# Side-chain changes in a minibinder against an archaeal iron-sulfur protein

## The starting design

The target is an (Fe-S)-binding protein from a Candidatus Verstraetearchaeota archaeon, possibly a single domain of it. All structures and binding outcomes here are predictions from modeled interfaces, not measurements.

Target sequence: MSLREMSKEKIYRDSRKCIRCGYCVYVCPSWIAHGRREPYSPRARSILAALALENPGDTELLLMSLDTIYSCNTCKRCYLECPTGVNVADMVIYVRHFLVNALAEKGKL

Starting binder sequence: QYPSYEELGERIYEMGMRKIKEYGYSPAEVLRMFNNISDEIYEKEEDEDLRSYHQYSFNLAIRRIIKKYN

Folding the sequences together gives this model.
Amino acid sequence: MSLREMSKEKIYRDSRKCIRCGYCVYVCPSWIAHGRREPYSPRARSILAALALENPGDTELLLMSLDTIYSCNTCKRCYLECPTGVNVADMVIYVRHFLVNALAEKGKL
Amino acid sequence: QYPSYEELGERIYEMGMRKIKEYGYSPAEVLRMFNNISDEIYEKEEDEDLRSYHQYSFNLAIRRIIKKYN
């Protein structure tokens, strides 16, 4: 089993810890820079990370995920605010490798 | 003095495109290389501002390459 496969299970568990409180959103510099739109929020990134991993055959979902996943600058401000300990930066670092590899296999990169 | 993140992002993008156009790398190979550098910065750079600066610059280049080739 690869290290990424083990990290996949952690992402599934961590994404389920989100209680949708929104405390992470207001501290995210990228959310502010993208016009305060929900898809560019840390909680949206955690949800999208799990969805992409669960649906590796859904090319449109994977392509859509790239923009929001690569909008994260990995500052960890959201992690400091998360009451359930969801580390979105860890998630996006892992998922970026998955997205590039999955899209390359589909001929999209 | 450090360049702006846009200037650094442009330099990173040009480096990636040179690898693709002149050295025969696929876009995916270049993106994997950039992701590996981003991982190293994420793991080793403790200064939040400097970490974010480099991440943003790499992300600008990565997003441009993705848009060009998907």

The 70-residue binder engages the target with its second and third helices. On helix 2, Arg32, Asn35 and Asp39 hydrogen-bond to target Asn101, Tyr70 and His97, respectively, while Tyr42 lies against target Thr74, Lys76, Ala89 and Ile93. Helix 3 follows the target loop from Cys72 to Arg77, then crosses target Tyr70 and Leu66. Each round alters the working design, the best so far, and is compared with it.

## Round 1: p.Arg63Met

Predicted binding is improved by p.Arg63Met. On helix 3, Arg63 forms a salt bridge with target Asp67 and leans on Tyr70. Methionine gives up the bridge but touches both Tyr70 and Leu66 of the target, suggesting that nonpolar packing is worth more here than an ion pair. Met63 enters the working design.

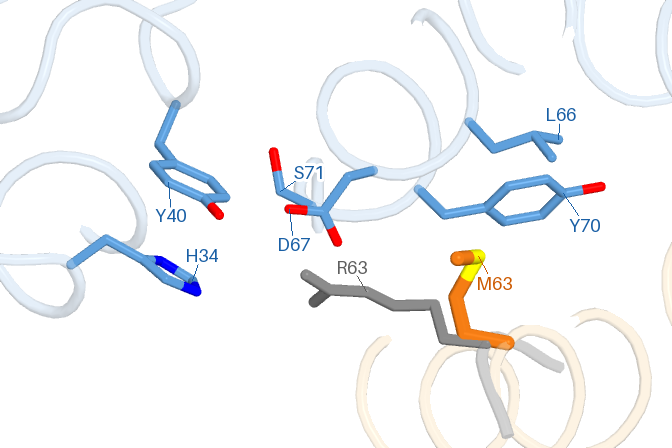
Binder p.Arg63Met near target Leu66, Asp67 and Tyr70, with the old side chain gray, the new one orange and target residues blue. In every panel, a dashed line is a polar contact in that particular model; some don't hold up in repeat predictions, and the text doesn't count them.

## Round 2: p.Gln55Arg and p.Asn70Asp

Together, p.Gln55Arg and p.Asn70Asp greatly reduce predicted binding, and the binder can no longer be placed reliably. Gln55 normally rests on target Asn73 and Thr74 and hydrogen-bonds to Arg96, which could repel an incoming arginine. The terminal Asn70 only grazes the target, but its share of the loss is unknown. Neither change is kept.

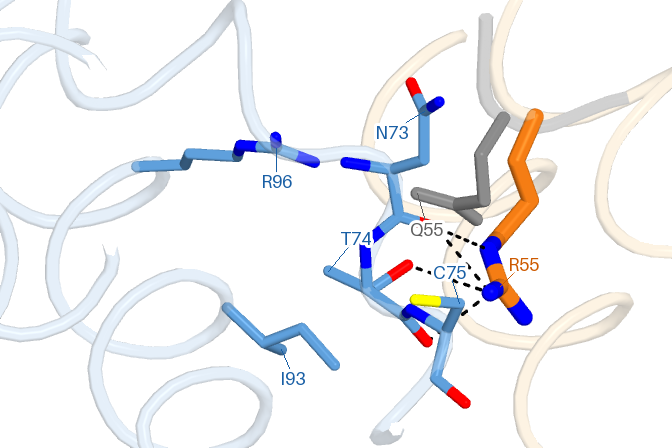
Binder p.Gln55Arg beside target Asn73, Thr74 and Arg96.

## Round 3: p.Arg51Lys, p.Asn59Asp and p.Tyr69Asn

The predicted effect of p.Arg51Lys, p.Asn59Asp and p.Tyr69Asn is strongly negative, with no dependable binding geometry. Arg51 hydrogen-bonds to the target backbone at Thr74 and Cys75, and Asn59 does so at Tyr70 and Cys72. Aspartate lacks asparagine's amide donor and could not satisfy backbone carbonyls, one plausible cause. Tyr69 has only marginal contact to lose. The set is discarded.

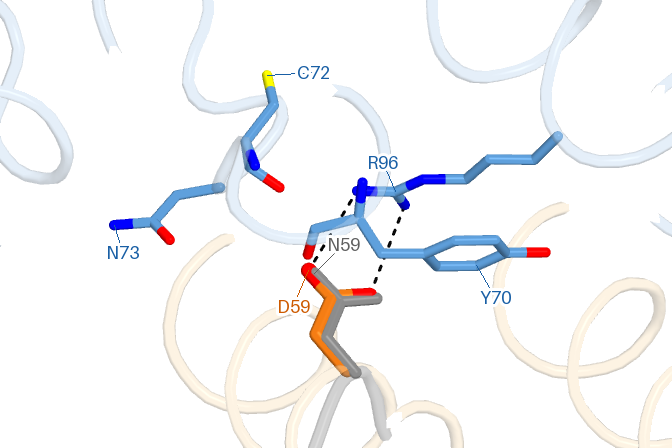
Binder p.Asn59Asp among target Tyr70, Cys72, Asn73 and Arg96.

## Round 4: p.Glu43His and p.Arg51Asn

With p.Glu43His and p.Arg51Asn, the design is expected to be a stronger binder. Asn51 trades arginine's bond to the target Cys75 backbone for bonds to both backbone and side chain of Thr74. His43 just reaches target Ile93, where glutamate had no steady contact. A short amide may fit this loop well, though the changes are not separated. Both are kept, even though binder Glu48 loses its salt bridge to target Arg77.

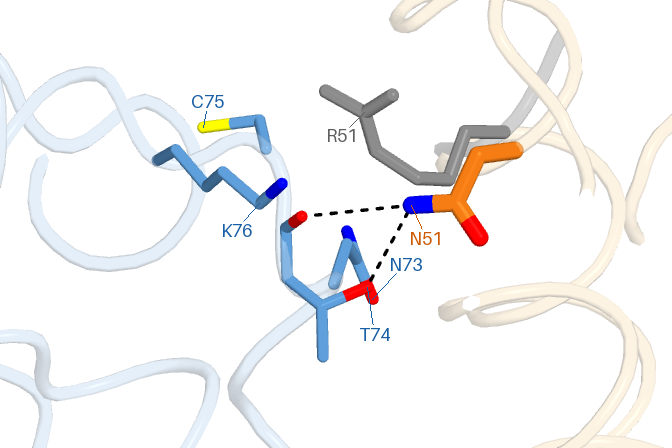
Binder p.Arg51Asn along target Asn73, Thr74, Cys75 and Lys76.

## Round 5: p.Arg32Asp and p.Asp39Glu

The pair p.Arg32Asp and p.Asp39Glu is predicted to be harmful. Short, acidic Asp32 loses arginine's hydrogen bond to target Asn101. Glu39 still bonds to target His97 and touches Ile93, but no longer packs against the histidine. Either loss could matter, and the working design stands.

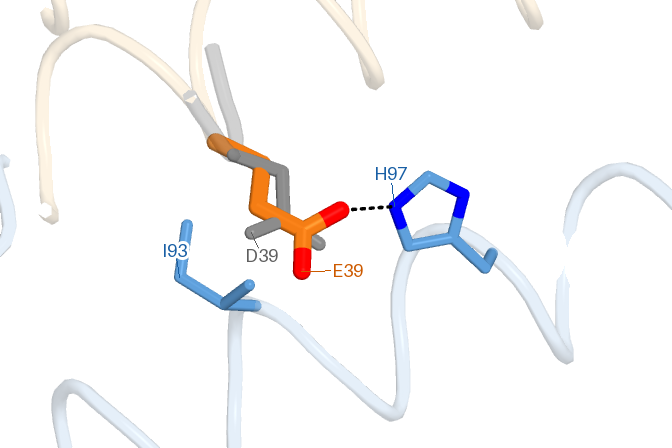
Binder p.Asp39Glu next to target Ile93 and His97.

## Round 6: p.Arg32Ser, p.Asp39Phe and p.Tyr42Lys

Combining p.Arg32Ser, p.Asp39Phe and p.Tyr42Lys is predicted to be severely damaging, leaving the binder's position uncertain. Three hydrogen-bonding residues of helix 2 go at once. Phenylalanine cannot replace the bond from Asp39 to target His97, and lysine lacks the broad ring with which Tyr42 covers the target around Ile93 while bonding to Asp90. All three are dropped.

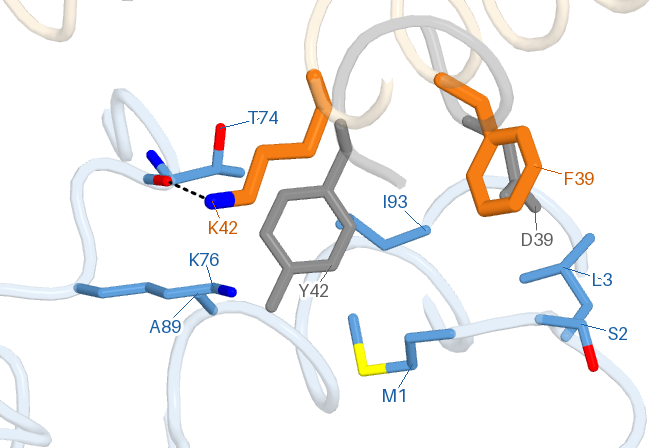
Binder p.Tyr42Lys and p.Asp39Phe with target Thr74, Lys76, Ala89 and Ile93.

## Round 7: p.Gln55His, p.Ile62Tyr and p.Met63Leu

Predicted binding falls sharply with p.Gln55His, p.Ile62Tyr and p.Met63Leu. His55 retains glutamine's packing and adds a bond to target Thr74, while Tyr62 touches target Tyr70 as isoleucine does. Leu63 loses methionine's contact with target Leu66, and helix 2 loses contacts with target Arg96 and Ile93. These modest shifts do not fully explain so large a drop. The variant is set aside.

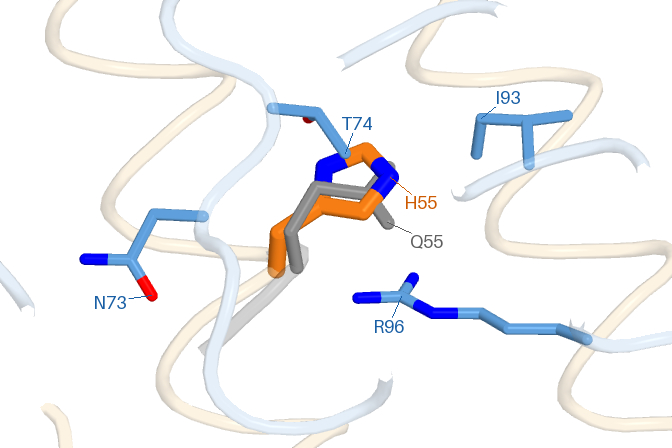
Binder p.Gln55His near target Asn73, Thr74, Ile93 and Arg96.

## Round 8: p.Gly9Ser

Predicted binding is essentially unchanged by p.Gly9Ser. Neither residue at this helix 1 position makes steady contact with the target, and small rearrangements elsewhere have no clear net effect. The working design keeps glycine.

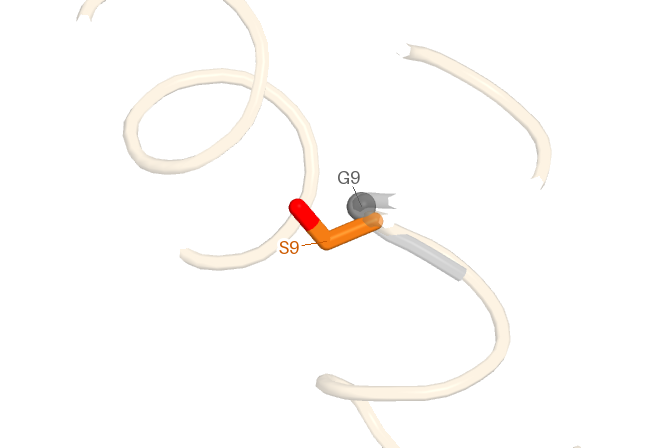
Binder p.Gly9Ser, with no target residue close enough to draw.

## Round 9: p.Pro3Tyr, p.Leu31Ala and p.Asn35Thr

The trio p.Pro3Tyr, p.Leu31Ala and p.Asn35Thr is predicted to be advantageous. Position 3 stays off the interface, and Ala31 preserves leucine's contacts with target Val100 and Leu109. Thr35 gives up hydrogen bonds to target Tyr70 and the Arg96 backbone, and packs against Arg96 and His97. Binder Pro27 now reaches target Leu109, while Asn59 gains bonds to target Asn73 and Arg96. Smaller side chains may let helix 2 settle more snugly. All three carry forward.

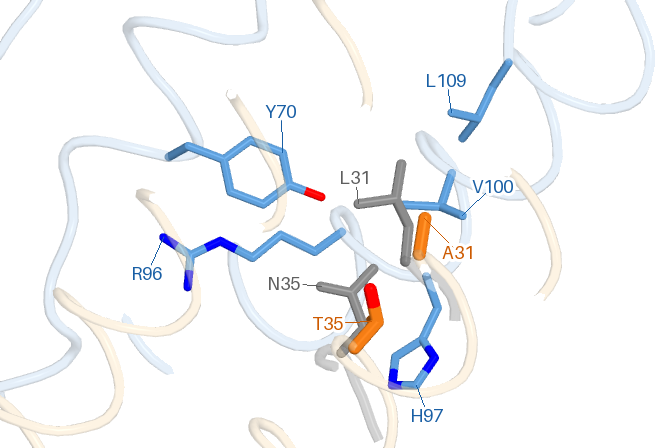
Binder p.Asn35Thr and p.Leu31Ala facing target Tyr70, Arg96, His97, Val100 and Leu109.

## Round 10: p.Gly9Ser, p.Ile12Leu and p.Gly16Ala

As a group, p.Gly9Ser, p.Ile12Leu and p.Gly16Ala are predicted to be harmless but bring no clear gain. Alanine generally favors a helix more than glycine does, yet none of these helix 1 positions engages the target before or after. They are not adopted.

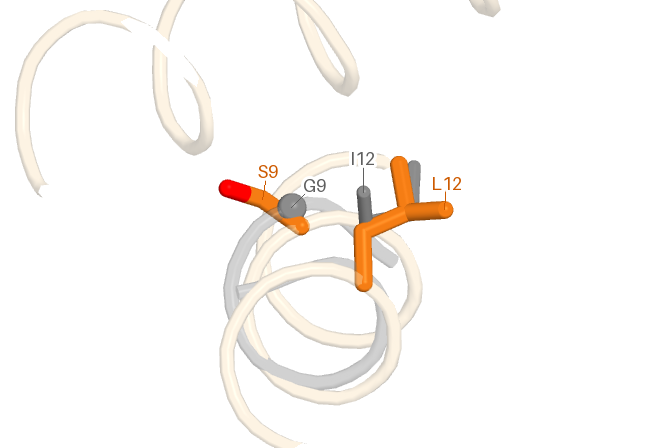
Binder p.Gly9Ser and p.Ile12Leu, with no target residue in drawing range.

## Round 11: p.Arg11Lys, p.Asn36Lys and p.Ile65Leu

For p.Arg11Lys, p.Asn36Lys and p.Ile65Leu, the predicted effect is positive. Position 11 remains away from the target, while positions 36 and 65 still only brush target His97 and Leu109, respectively. The new contact is indirect, between binder Ile66 and target Leu103. It may contribute, but the changed residues' own contacts do not explain the gain. The three join the working design.

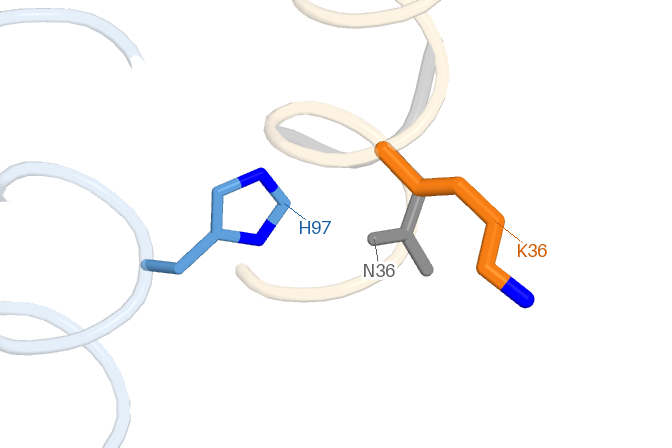
Binder p.Asn36Lys beside target His97.

## Round 12: p.Arg32Thr, p.Asn59Glu and p.Tyr69Phe

A much weaker binder is expected from p.Arg32Thr, p.Asn59Glu and p.Tyr69Phe, and no convincing arrangement emerges. Glutamate, like aspartate earlier, cannot donate the hydrogen bonds that Asn59 probably offers the target backbone. Threonine also removes arginine's long reach to target Asn101, while Phe69 retains the ring that tyrosine lays on target Leu109. None is retained.

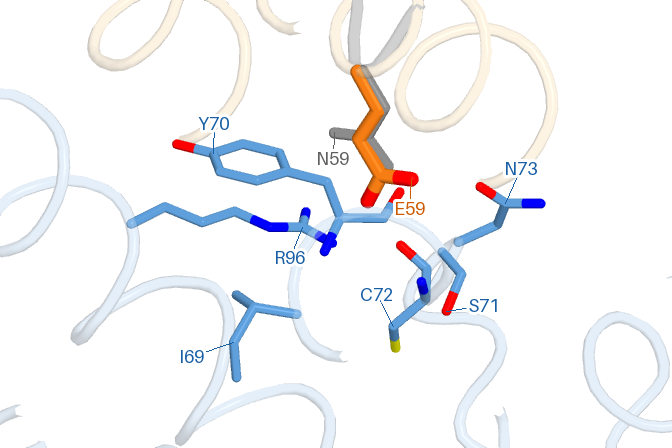
Binder p.Asn59Glu, overlaid on the earlier design's pose, near target Tyr70, Cys72, Asn73 and Arg96.

## Round 13: p.Arg32Ser, p.Glu48Met and p.Tyr69Lys

Introducing p.Arg32Ser, p.Glu48Met and p.Tyr69Lys is predicted to be very harmful. Ser32 loses the bond to target Asn101, and Lys69 only skims target Leu109, where tyrosine packed. Met48, replacing a glutamate that hardly meets the target, gains contact with Lys76. That apparently cannot offset the losses, which include the bond from Asn59 to target Arg96. The working design is unaltered.

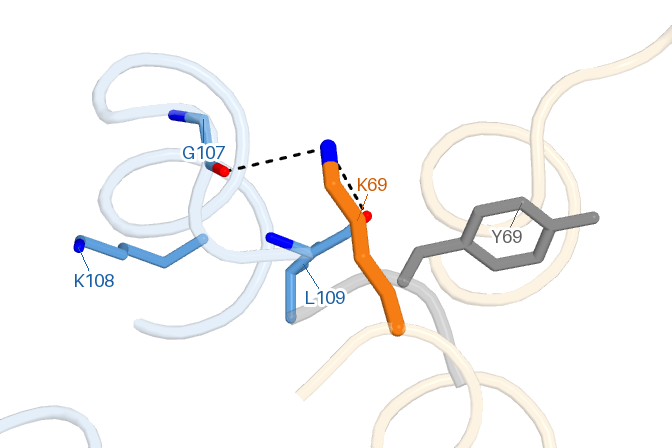
Binder p.Tyr69Lys by target Gly107, Lys108 and Leu109.

## Round 14: p.Ile12Leu and p.Gly16Ala

The changes p.Ile12Leu and p.Gly16Ala are predicted to be tolerated, with binding about the same. Without the accompanying serine of round 10, both positions again stay clear of the target. Neither is carried forward.

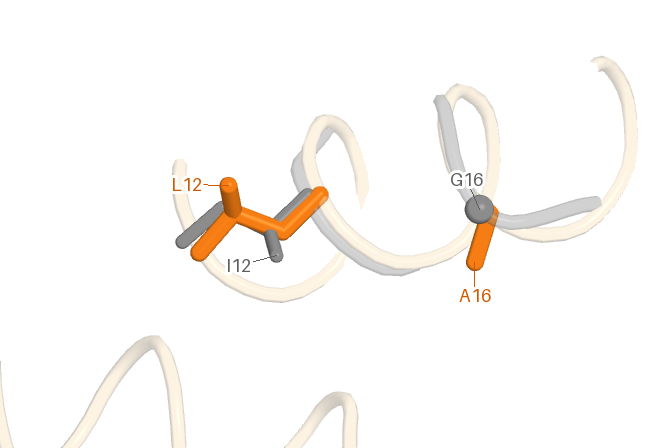
Binder p.Ile12Leu and p.Gly16Ala, with no target residue near enough to show.

## Round 15: p.Arg32Thr and p.Ile66Val

Predicted binding is reduced by p.Arg32Thr and p.Ile66Val. Thr32 fails to bond to target Asn101. Binder Ile66 spans target Leu66, Leu103 and Leu109, whereas valine, one carbon smaller, keeps only Leu109. Both shortenings plausibly cost something, and both are rejected.

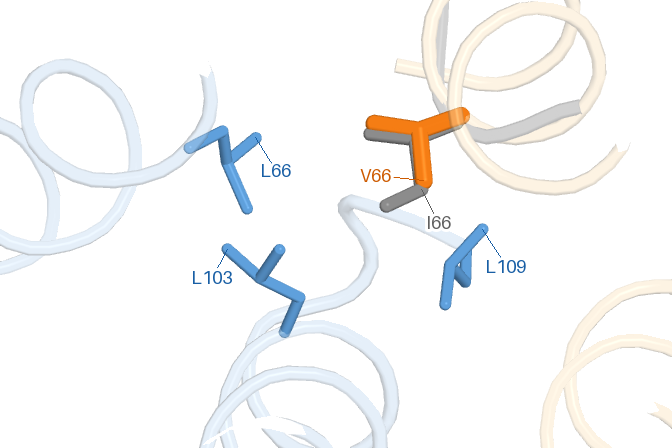
Binder p.Ile66Val among target Leu66, Leu103 and Leu109.

## Round 16: p.Ala28Glu, p.Met63Arg and p.Tyr69Phe

With p.Ala28Glu, p.Met63Arg and p.Tyr69Phe, predicted binding drops steeply and the placement becomes unreliable. Glu28 introduces charge where alanine lightly meets nonpolar target Val100, Ala104 and Leu109. Arg63 reverses round 1, and Phe69 removes a hydroxyl. Because the starting design docks with Arg63, that reversal alone seems an incomplete explanation. The changes are discarded.

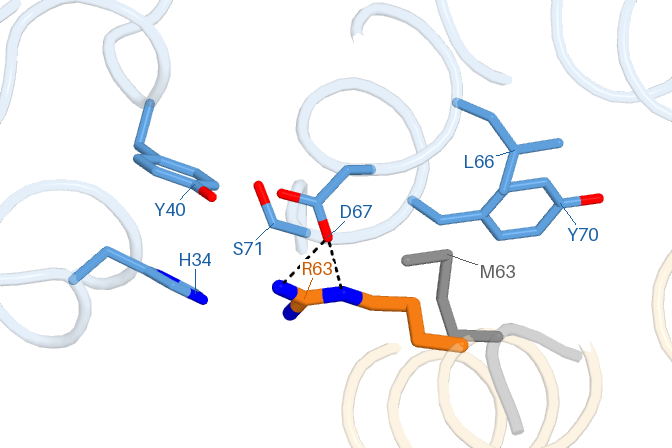
Binder p.Met63Arg near target Leu66, Asp67 and Tyr70.

## Round 17: p.Thr35Asn, p.Ser38Lys and p.Met63Leu

The combination of p.Thr35Asn, p.Ser38Lys and p.Met63Leu has a strongly negative predicted effect and yields no trustworthy complex. Asn35 replaces the threonine resting on target Arg96 and His97, and Leu63 may again miss target Leu66. Both have appeared in docked designs, so crowding by Lys38, where little serine sits near target Ile93, is a possible additional cause. The working design is retained.

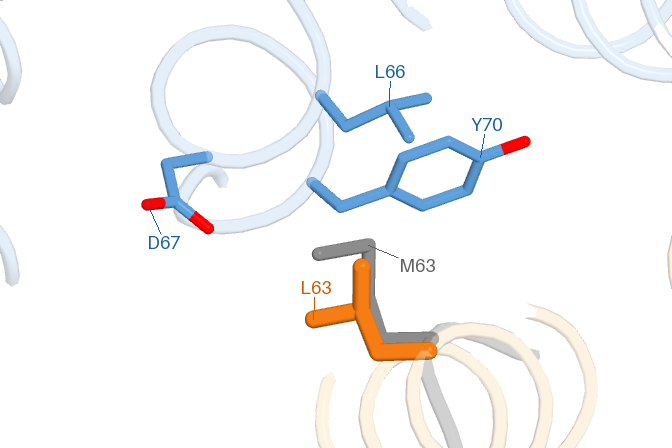
Binder p.Met63Leu, superimposed on the earlier design's pose, with target Leu66, Asp67 and Tyr70.

## The resulting design

The best design is that of round 11, which accumulates the changes from rounds 1, 4, 9 and 11. Its interface is modeled with confidence, and it is expected to be a much stronger binder than the start.

Final binder sequence: QYYSYEELGEKIYEMGMRKIKEYGYSPAEVARMFTKISDEIYHKEEDEDLNSYHQYSFNLAIMRLIKKYN

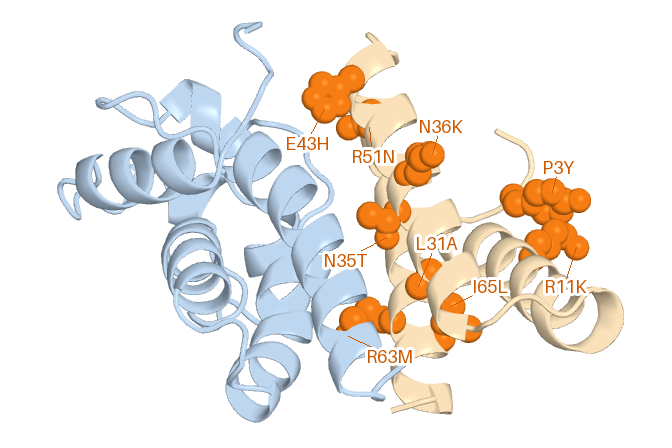
The final complex, with the target pale blue, the binder pale orange and side chains that differ from the start as orange spheres.

## What the predictions favor

Against target Leu66, Tyr70, Leu103 and Leu109, the predictions favor nonpolar coverage from binder Ile62, Met63, Ile66 and the Tyr69 ring. Methionine's advantage over arginine at 63 is the only gain isolated to one change. Along the target stretch from Tyr70 to Thr74, they favor neutral amides at binder positions 51, 55 and 59, with the asparagines bonding to the target backbone.

On helix 2, the preferred pattern is compact Ala31 and Thr35 against target Val100, Arg96 and His97, with Arg32 reaching Asn101, Asp39 bonding to His97 and Tyr42 covering the patch around Asp90 and Ile93. The helix 1 changes tested by themselves make little predicted difference.

The predictions argue against shortening binder Arg32 or Ile66, putting acids at 59, replacing Gln55 or Tyr42, and placing long charged side chains at 28 or 38. These cautions all come from combined changes, so each individual penalty remains an inference.